The binder, a nanobody (VHH) of 114 residues, covers a surface of strands and adjoining loops on UPF0311 protein F9K19_16330 from Alphaproteobacteria. All structures and outcomes described here are computed predictions, and none has been tested experimentally.

Target, possibly one domain of the protein: MTPHLELVATLSVEIDQPYVVGEIGTGLREMIPIRGGRVGGPLISGRVLPGGADWCLTRADGGIEIWARYTIETHDGVLVSVLNPGVARQDGSGDFVGRTTPQFEVAPGPYAWLREHVFVGTLKTNAAGTDVALSFFRVD

Starting binder: DVQLQESGGGLVQAGGSLRLSCAASGSLSSFRQVGWWRQAPGKEREFVARIYNGEFIILADSVKGRFTISIDSAENTLALQMNRLKPEDTAVYYCFAYDKGSYWGQGTQVTVSS

Backbone model:
């Protein structure tokens, strides 16, 4: 059986200037604050709440390990906790491009299906470096 | 708006050395990332070397042990010292800076003859 992907949501995550922890023995650690954002459907829509961040690590080979933690508030008021780990790299245009495996936590209710599936994501920074565009997909 | 200008390219025999320099209109130490990329004919632009947050140096595997990247704060220049050059190092070399977006120089040609 060949898996296929169904689009769950597109996101525009607003980011702030990173705090630099520095070289920690395995790479350069930064914390990139998330100020908010938007979540477009088709299956989840709403907004990204402020207070999250990406605790990314830039490795000596130039690869980036993403570890983003934040909360989505759906259009109908449900809070969904997101952990979005993954890998990224800067491409030849200067943009950061990555692939992720988002994980969700949600109470029983209309979004409980989030606990029953595997998800993958794509990400790319905008040209100004102020927003991260993501797409989340359910593996079916 | 940041302006970047490369210099030091040229023709060199295999095994030789070149030193590229990049002058910037703004303080190089203020960028989150500065570095060098290169593009050979018919290929995508590829990463060569960078300094992240003024301290963390990353070199592409293909140039490790041969190339060195540094910032001269007094002259406000970014340098790429290229030793033991090979024909496959032939490319246009671009100075690069990143902070709220990407800034690129015009490029300088490096040609390594066998």
């Amino acid at each position: 059986m060949t898996p296929h992907l169904e689009l769950v949501a597109t996101l525009s995550v607003e980011i702030d200037q990173p705090y630099v922890v520095g070289e920690i023995g395995t790479g350069l650690r930064e914390m990139i604050p998330i100020r908010g954002g938007r979540v477009g459907g088709p299956l989840i829509s709403g907004r990204v709440l402020p207070g999250g961040a990406d605790w990314c690590l830039t490795r000596a080979d130039g690869g980036i390990e993403i570890w983003a933690r934040y909360t989505i508030e759906t259009h109908d008021g449900v809070l969904v906790s997101v952990l979005n780990p993954g890998v990224a790299r800067q491409d030849g245009s200067g943009d950061f491009v990555g692939r992720t495996t988002p994980q969700f936590e949600v109470a029983p209710g209309p979004y409980a299906w989030l606990r029953e599936h595997v998800f993958v994501g794509t990400l790319k920074t905008n040209a100004a470096g102020t927003d991260v565009a993501l797409s989340f997909f359910r593996v079916d | 708006d940041v302006q970047l200008q490369e210099s030091g390219g040229g023709l060199v025999q295999a095994g030789g050395s070149l030193r590229l320099s990049c002058a910037a209109s703004g303080s190089l130490s203020s960028f989150r990332q500065v570095g060098w990329w290169r593009q050979a004919p018919g290929k995508e632009r590829e990463f060569v070397a960078r300094i992240y947050n003024g301290e963390f140096i990353i070199l592409a595997d293909s140039v490790k042990g041969r190339f060195t990247i540094s910032i001269d704060s007094a002259e406000n220049t970014l340098a790429l010292q290229m030793n033991r050059l090979k024909p496959e190092d032939t490319a246009v070399y671009y100075c690069f800076a990143y902070d709220k977006g990407s800034y690129w120089g015009q490029g300088t040609q490096v040609t390594v003859s066998s």

Numbering runs sequentially along each chain rather than by an antibody scheme. The starting binder meets the target through all three CDRs and through framework residues W37 and R45. Each step mutates the best design so far, called the parent, and is compared with it.

Step 1 changes R to F at position 32, in CDR1, and the variant's predicted affinity falls sharply. Binder R32 lies against target P18 and forms a salt bridge with target E30, whereas the F32 variant cannot be placed reliably on the target. A phenyl ring offers a carboxylate neither a positive charge nor a hydrogen bond, which may explain the loss. The parent is kept.

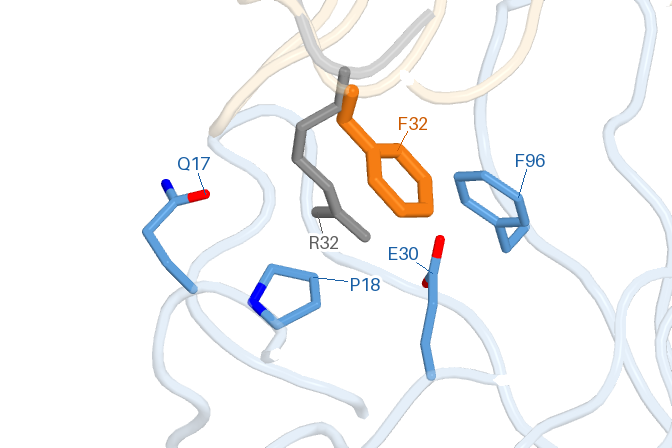
R to F at binder position 32 near target Q17, P18, E30 and F96, with the old side chain gray, the new one orange and target residues blue. Here and below, any dashes link polar atoms that lie close in one sampled model; some don't hold up in repeat predictions, and the text doesn't count them.

Step 2 combines F to V at position 56, in CDR2, with K to L at position 100, in CDR3, and modelling suggests poorer binding. In the parent, F56 spreads across target E23, G27, L28, T58 and R59, while K100 rests on target Q17. The variant has no dependable pose. Either the smaller side chain at 56 or the lost charge at 100 could be responsible, and neither mutation is retained.

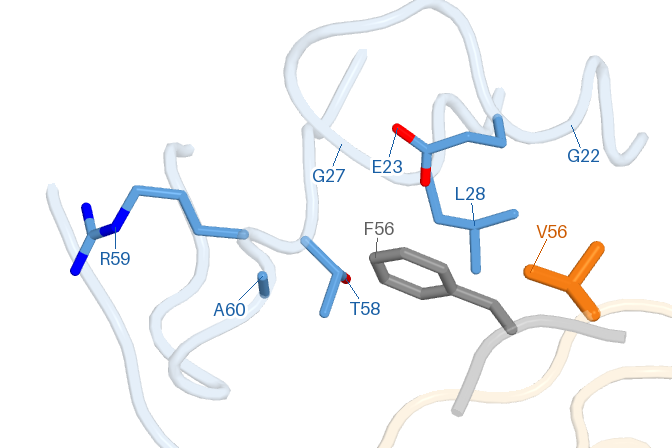
F to V at binder position 56, with target G22, E23, G27, L28 and T58 to A60.

Step 3 introduces R to H at position 32 and K to R at position 100, and the computed outcome is a large improvement. H32 replaces the salt bridge to target E30 with a hydrogen bond and close packing. R100 keeps the contact with target Q17 and adds a salt bridge to D16 and a hydrogen bond to the I15 backbone, as suits a guanidinium group able to donate in several directions. Binder Y52 gives up target E30 and gains T58, and binder R50 loses its hydrogen bond to target Q90. The gain cannot be divided between the mutations, and both enter the new parent.

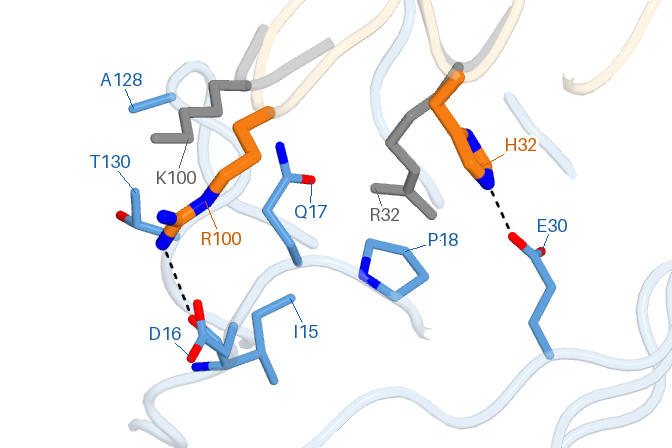
R to H at binder position 32 and K to R at position 100, with target I15 to P18, E30, A128 and T130.

Following step 4, R to Y at position 50 in CDR2 together with R to K at position 100, the complex is predicted to show greatly impaired binding. Y50 forms a hydrogen bond to target Q90, which R50 only grazes. K100, however, leaves target I15, D16 and Q17 and merely brushes A128 and G129, and several smaller packing contacts shift elsewhere. Lysine seems a poor substitute for arginine here, although Y50 may share the blame. The parent stands.

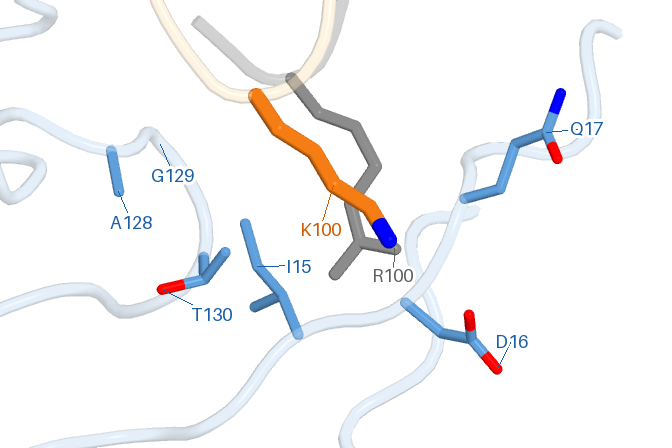
R to K at binder position 100, with target I15 to Q17 and A128 to T130.

In step 5, I to T at position 57 in CDR2 and D to N at position 99 in CDR3 give a binder predicted to be about on par with the parent. Position 57 has no persistent target contact in either form. D99 hydrogen-bonds to target Q17, while the neutral N99 makes only slight contact, suggesting that this bond contributes little. Neither mutation is adopted.

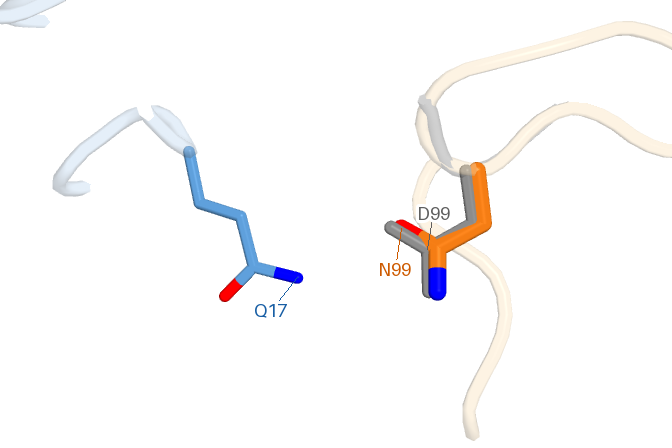
D to N at binder position 99, with target Q17.

Bearing R to F at position 100 in step 6, the binder is expected to bind much less strongly. F100 lies against target D16, Q17 and T130 but cannot reproduce the salt bridge to D16 or the hydrogen bond to the I15 backbone. Binder H32 also loses its packing against target E30. This single mutation suggests that the site needs arginine's polar interactions more than bulk, and R100 stays.

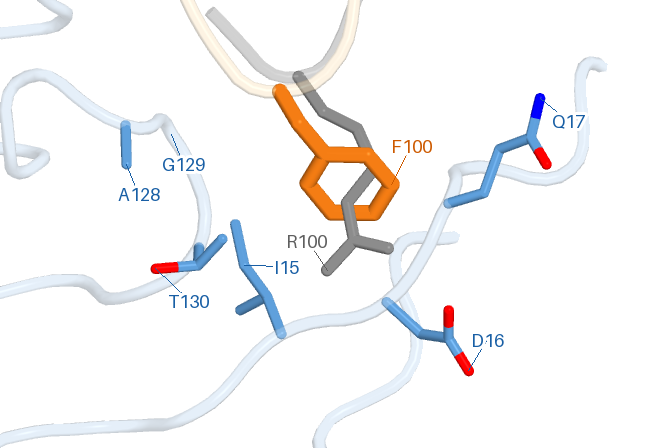
R to F at binder position 100, with target I15 to Q17 and A128 to T130.

Step 7 changes F to P at position 96, at the base of CDR3, and modelled affinity drops steeply. The ring of binder F96 rests on target Q90 and G94, but with proline no reliable complex emerges. Proline removes that flat surface and also constrains the backbone, either of which could unsettle the interface. The mutation is discarded.

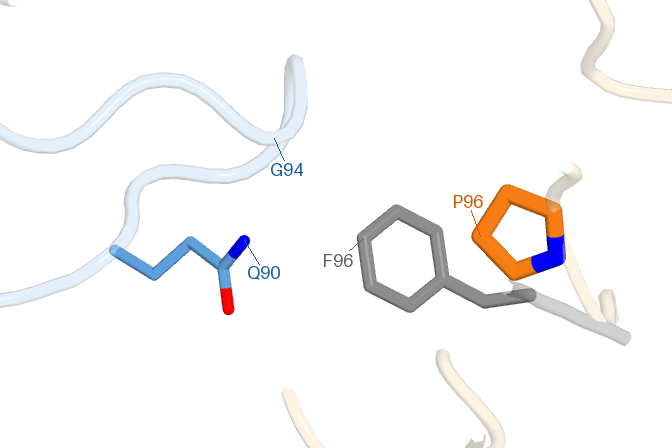
F to P at binder position 96, with the variant laid onto the parent's pose beside target Q90 and G94.

Step 8 combines E to R at position 55 in CDR2, D to Q at position 99 and R to S at position 100, and the prediction points to far poorer binding. In the parent, E55 only skims target G22 and E23, D99 bonds to Q17, and R100 engages I15, D16 and Q17. The variant's placement is uncertain. Replacing arginine with a short serine is a plausible cause, given step 6, but the other mutations cannot be excluded. All are dropped.

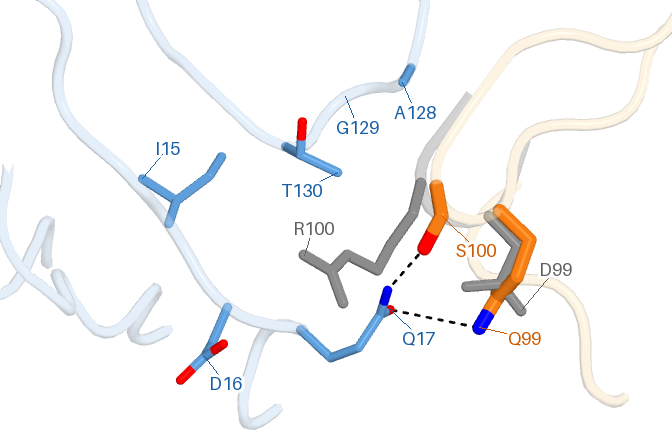
D to Q at binder position 99 and R to S at position 100, with target I15 to Q17 and A128 to T130.

Step 9 makes one mutation, F to N at position 56, and the computed result is a decline in binding. N56 still meets target L28 but loses E23, G27, T58 and R59. A small polar amide probably cannot cover the broad patch that the ring spans. The parent is unchanged.

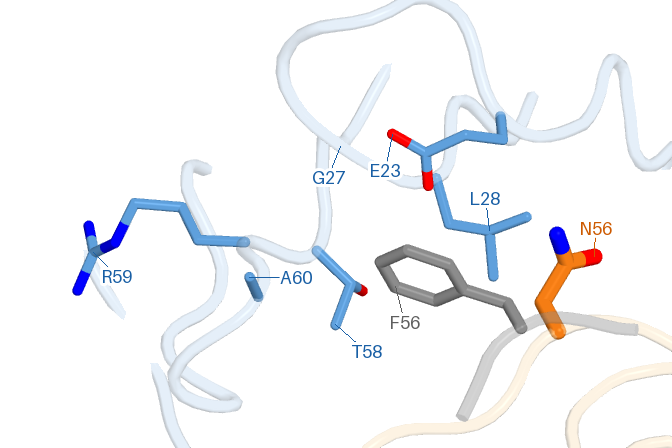
F to N at binder position 56, with target E23, G27, L28 and T58 to A60.

After F to L at position 56 in step 10, the modelled complex shows weaker binding. Of the ring's partners, L56 retains only target T58, and framework R45 loses its packing against target G92. Since leucine is also nonpolar, the size and flatness of phenylalanine appear to matter beyond hydrophobicity. F56 is kept.

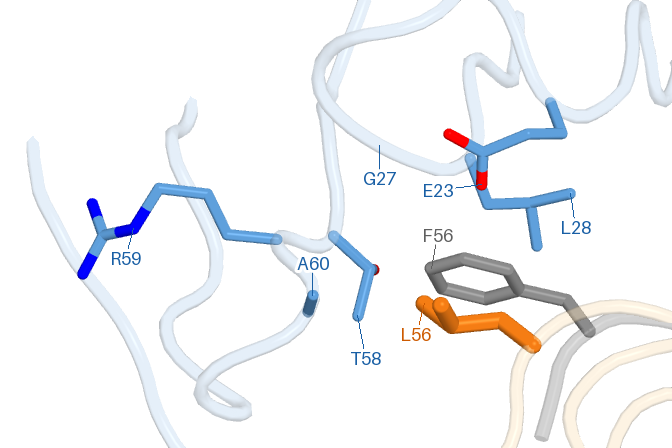
F to L at binder position 56, with target E23, G27, L28 and T58 to A60.

In step 11, S to T at position 102, in CDR3, yields a binder predicted to be far looser than the parent. S102 sits at the edge of contact with target S93, G94 and A127, and the T102 variant has no trustworthy pose. Such light contacts do not explain so large an effect, although the added methyl group might crowd the interface or alter the loop. Serine remains.

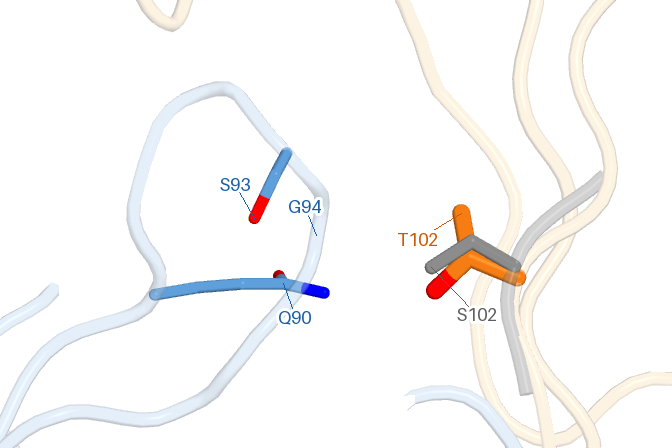
S to T at binder position 102, with target Q90, S93 and G94.

With S to L at position 29 in CDR1, R to H at position 50 and D to N at position 99, the step 12 binder is expected to bind more strongly. Position 29 stays clear of the target, H50 grazes target Q90 much as R50 does, and N99 again gives up the hydrogen bond to target Q17. The gains lie elsewhere: binder I58 meets target A60, binder L59 forms a backbone-to-backbone hydrogen bond with A60, and framework W104 meets target G92. The smaller residue at 50 may let the surfaces settle closer, but no mutation is isolated. All three pass into the new parent.

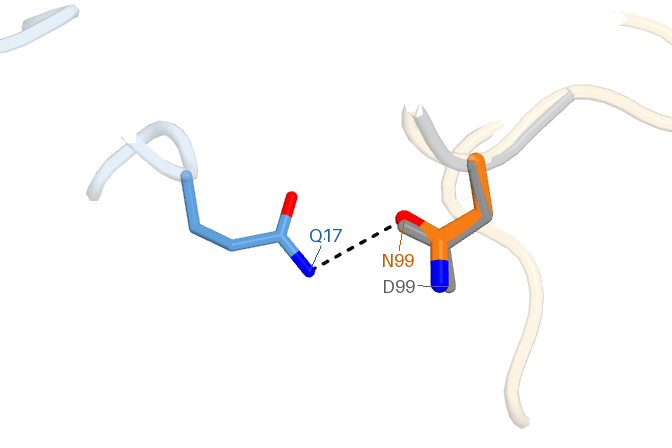
D to N at binder position 99, with target Q17.

Step 13 changes Y to I at position 52, in CDR2, and predicted affinity increases. Both side chains lie against target L28 and T58, so the contacts alone do not account for the gain. The tyrosine has lacked its hydrogen bond to target E30 since step 3, and a compact aliphatic group may fit the remaining, largely nonpolar contact better. This variant becomes the parent.

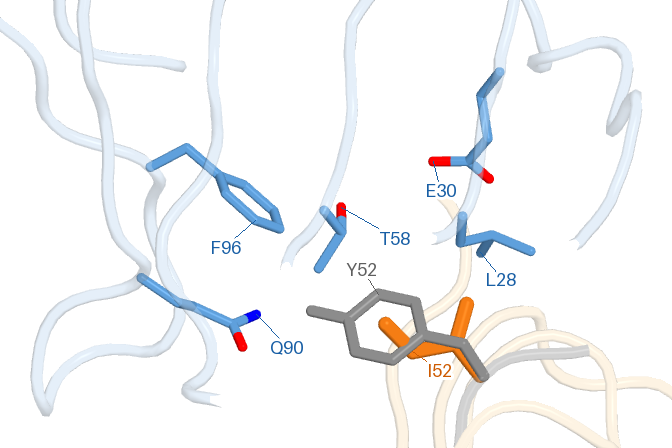
Y to I at binder position 52, with target L28, E30, T58, Q90 and F96.

Step 14 applies F to L at position 56 to this parent, and modelling indicates much poorer binding. L56 holds target T58 and A60 but releases E23, G27, L28 and R59. Binder I58 and L59 also lose target A60, and framework F47 loses target D61, although H32 regains packing against target E30. The ring may therefore help seat the neighbouring binder residues as well. The mutation is rejected.

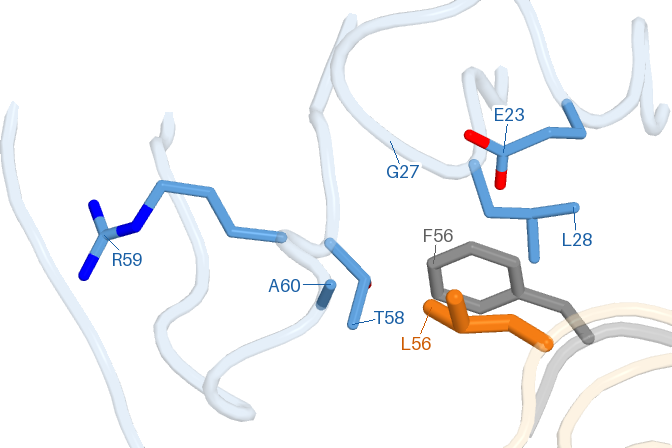
F to L at binder position 56, with target E23, G27, L28 and T58 to A60.

Step 15 pairs I to L at position 52 with G to W at position 101, in CDR3, and the computed outcome is a large decline. L52 meets target L28 and T58, as I52 does. W101 presses on target A128, where glycine only skims A127 to G129, and the adjacent R100 loses its hold on target I15, D16 and Q17. The bulky indole plausibly displaces the loop, though a contribution from L52 remains possible. The parent is retained.

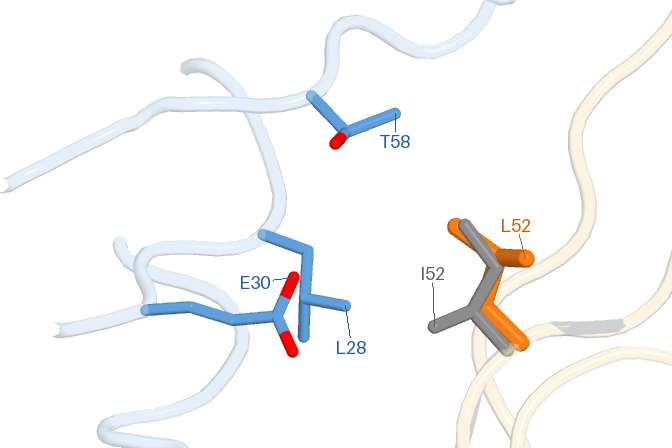
I to L at binder position 52, with target L28, E30 and T58.

The best design overall is the step 13 variant, which differs from the start by L29, H32, H50, I52, N99 and R100. It is predicted to bind far better than the starting binder, and its interface is modelled with confidence.

Final binder: DVQLQESGGGLVQAGGSLRLSCAASGSLLSFHQVGWWRQAPGKEREFVAHIINGEFIILADSVKGRFTISIDSAENTLALQMNRLKPEDTAVYYCFAYNRGSYWGQGTQVTVSS

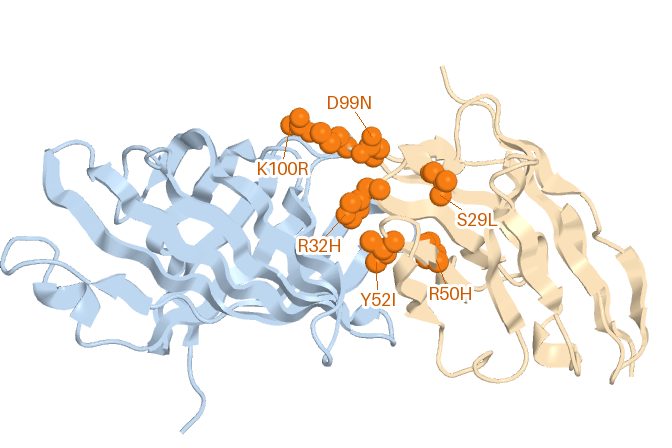
The whole final complex, with the target pale blue, the binder pale orange and side chains that differ from the start as orange spheres.

Against this target, the predictions favor arginine at binder position 100, pairing with target D16 and the I15 backbone, and a hydrogen-bonding residue such as histidine at 32, facing target E30. They favor phenylalanine at 56, across the patch around target L28 and T58, with isoleucine beside it at 52. Phenylalanine at binder position 96 covers target Q90 and G94. In the final model, binder Q33, W37, R45 and W104 also hold the target segment from Q90 to S93, binder F47, I58 and L59 meet target A60 to G62, and binder Y98 rests on target F96.

The predictions argue against phenylalanine at binder positions 32 and 100, smaller side chains at 56 and proline at 96. They also favor leaving S102 small, and probably G101, even though both make little direct contact with the target.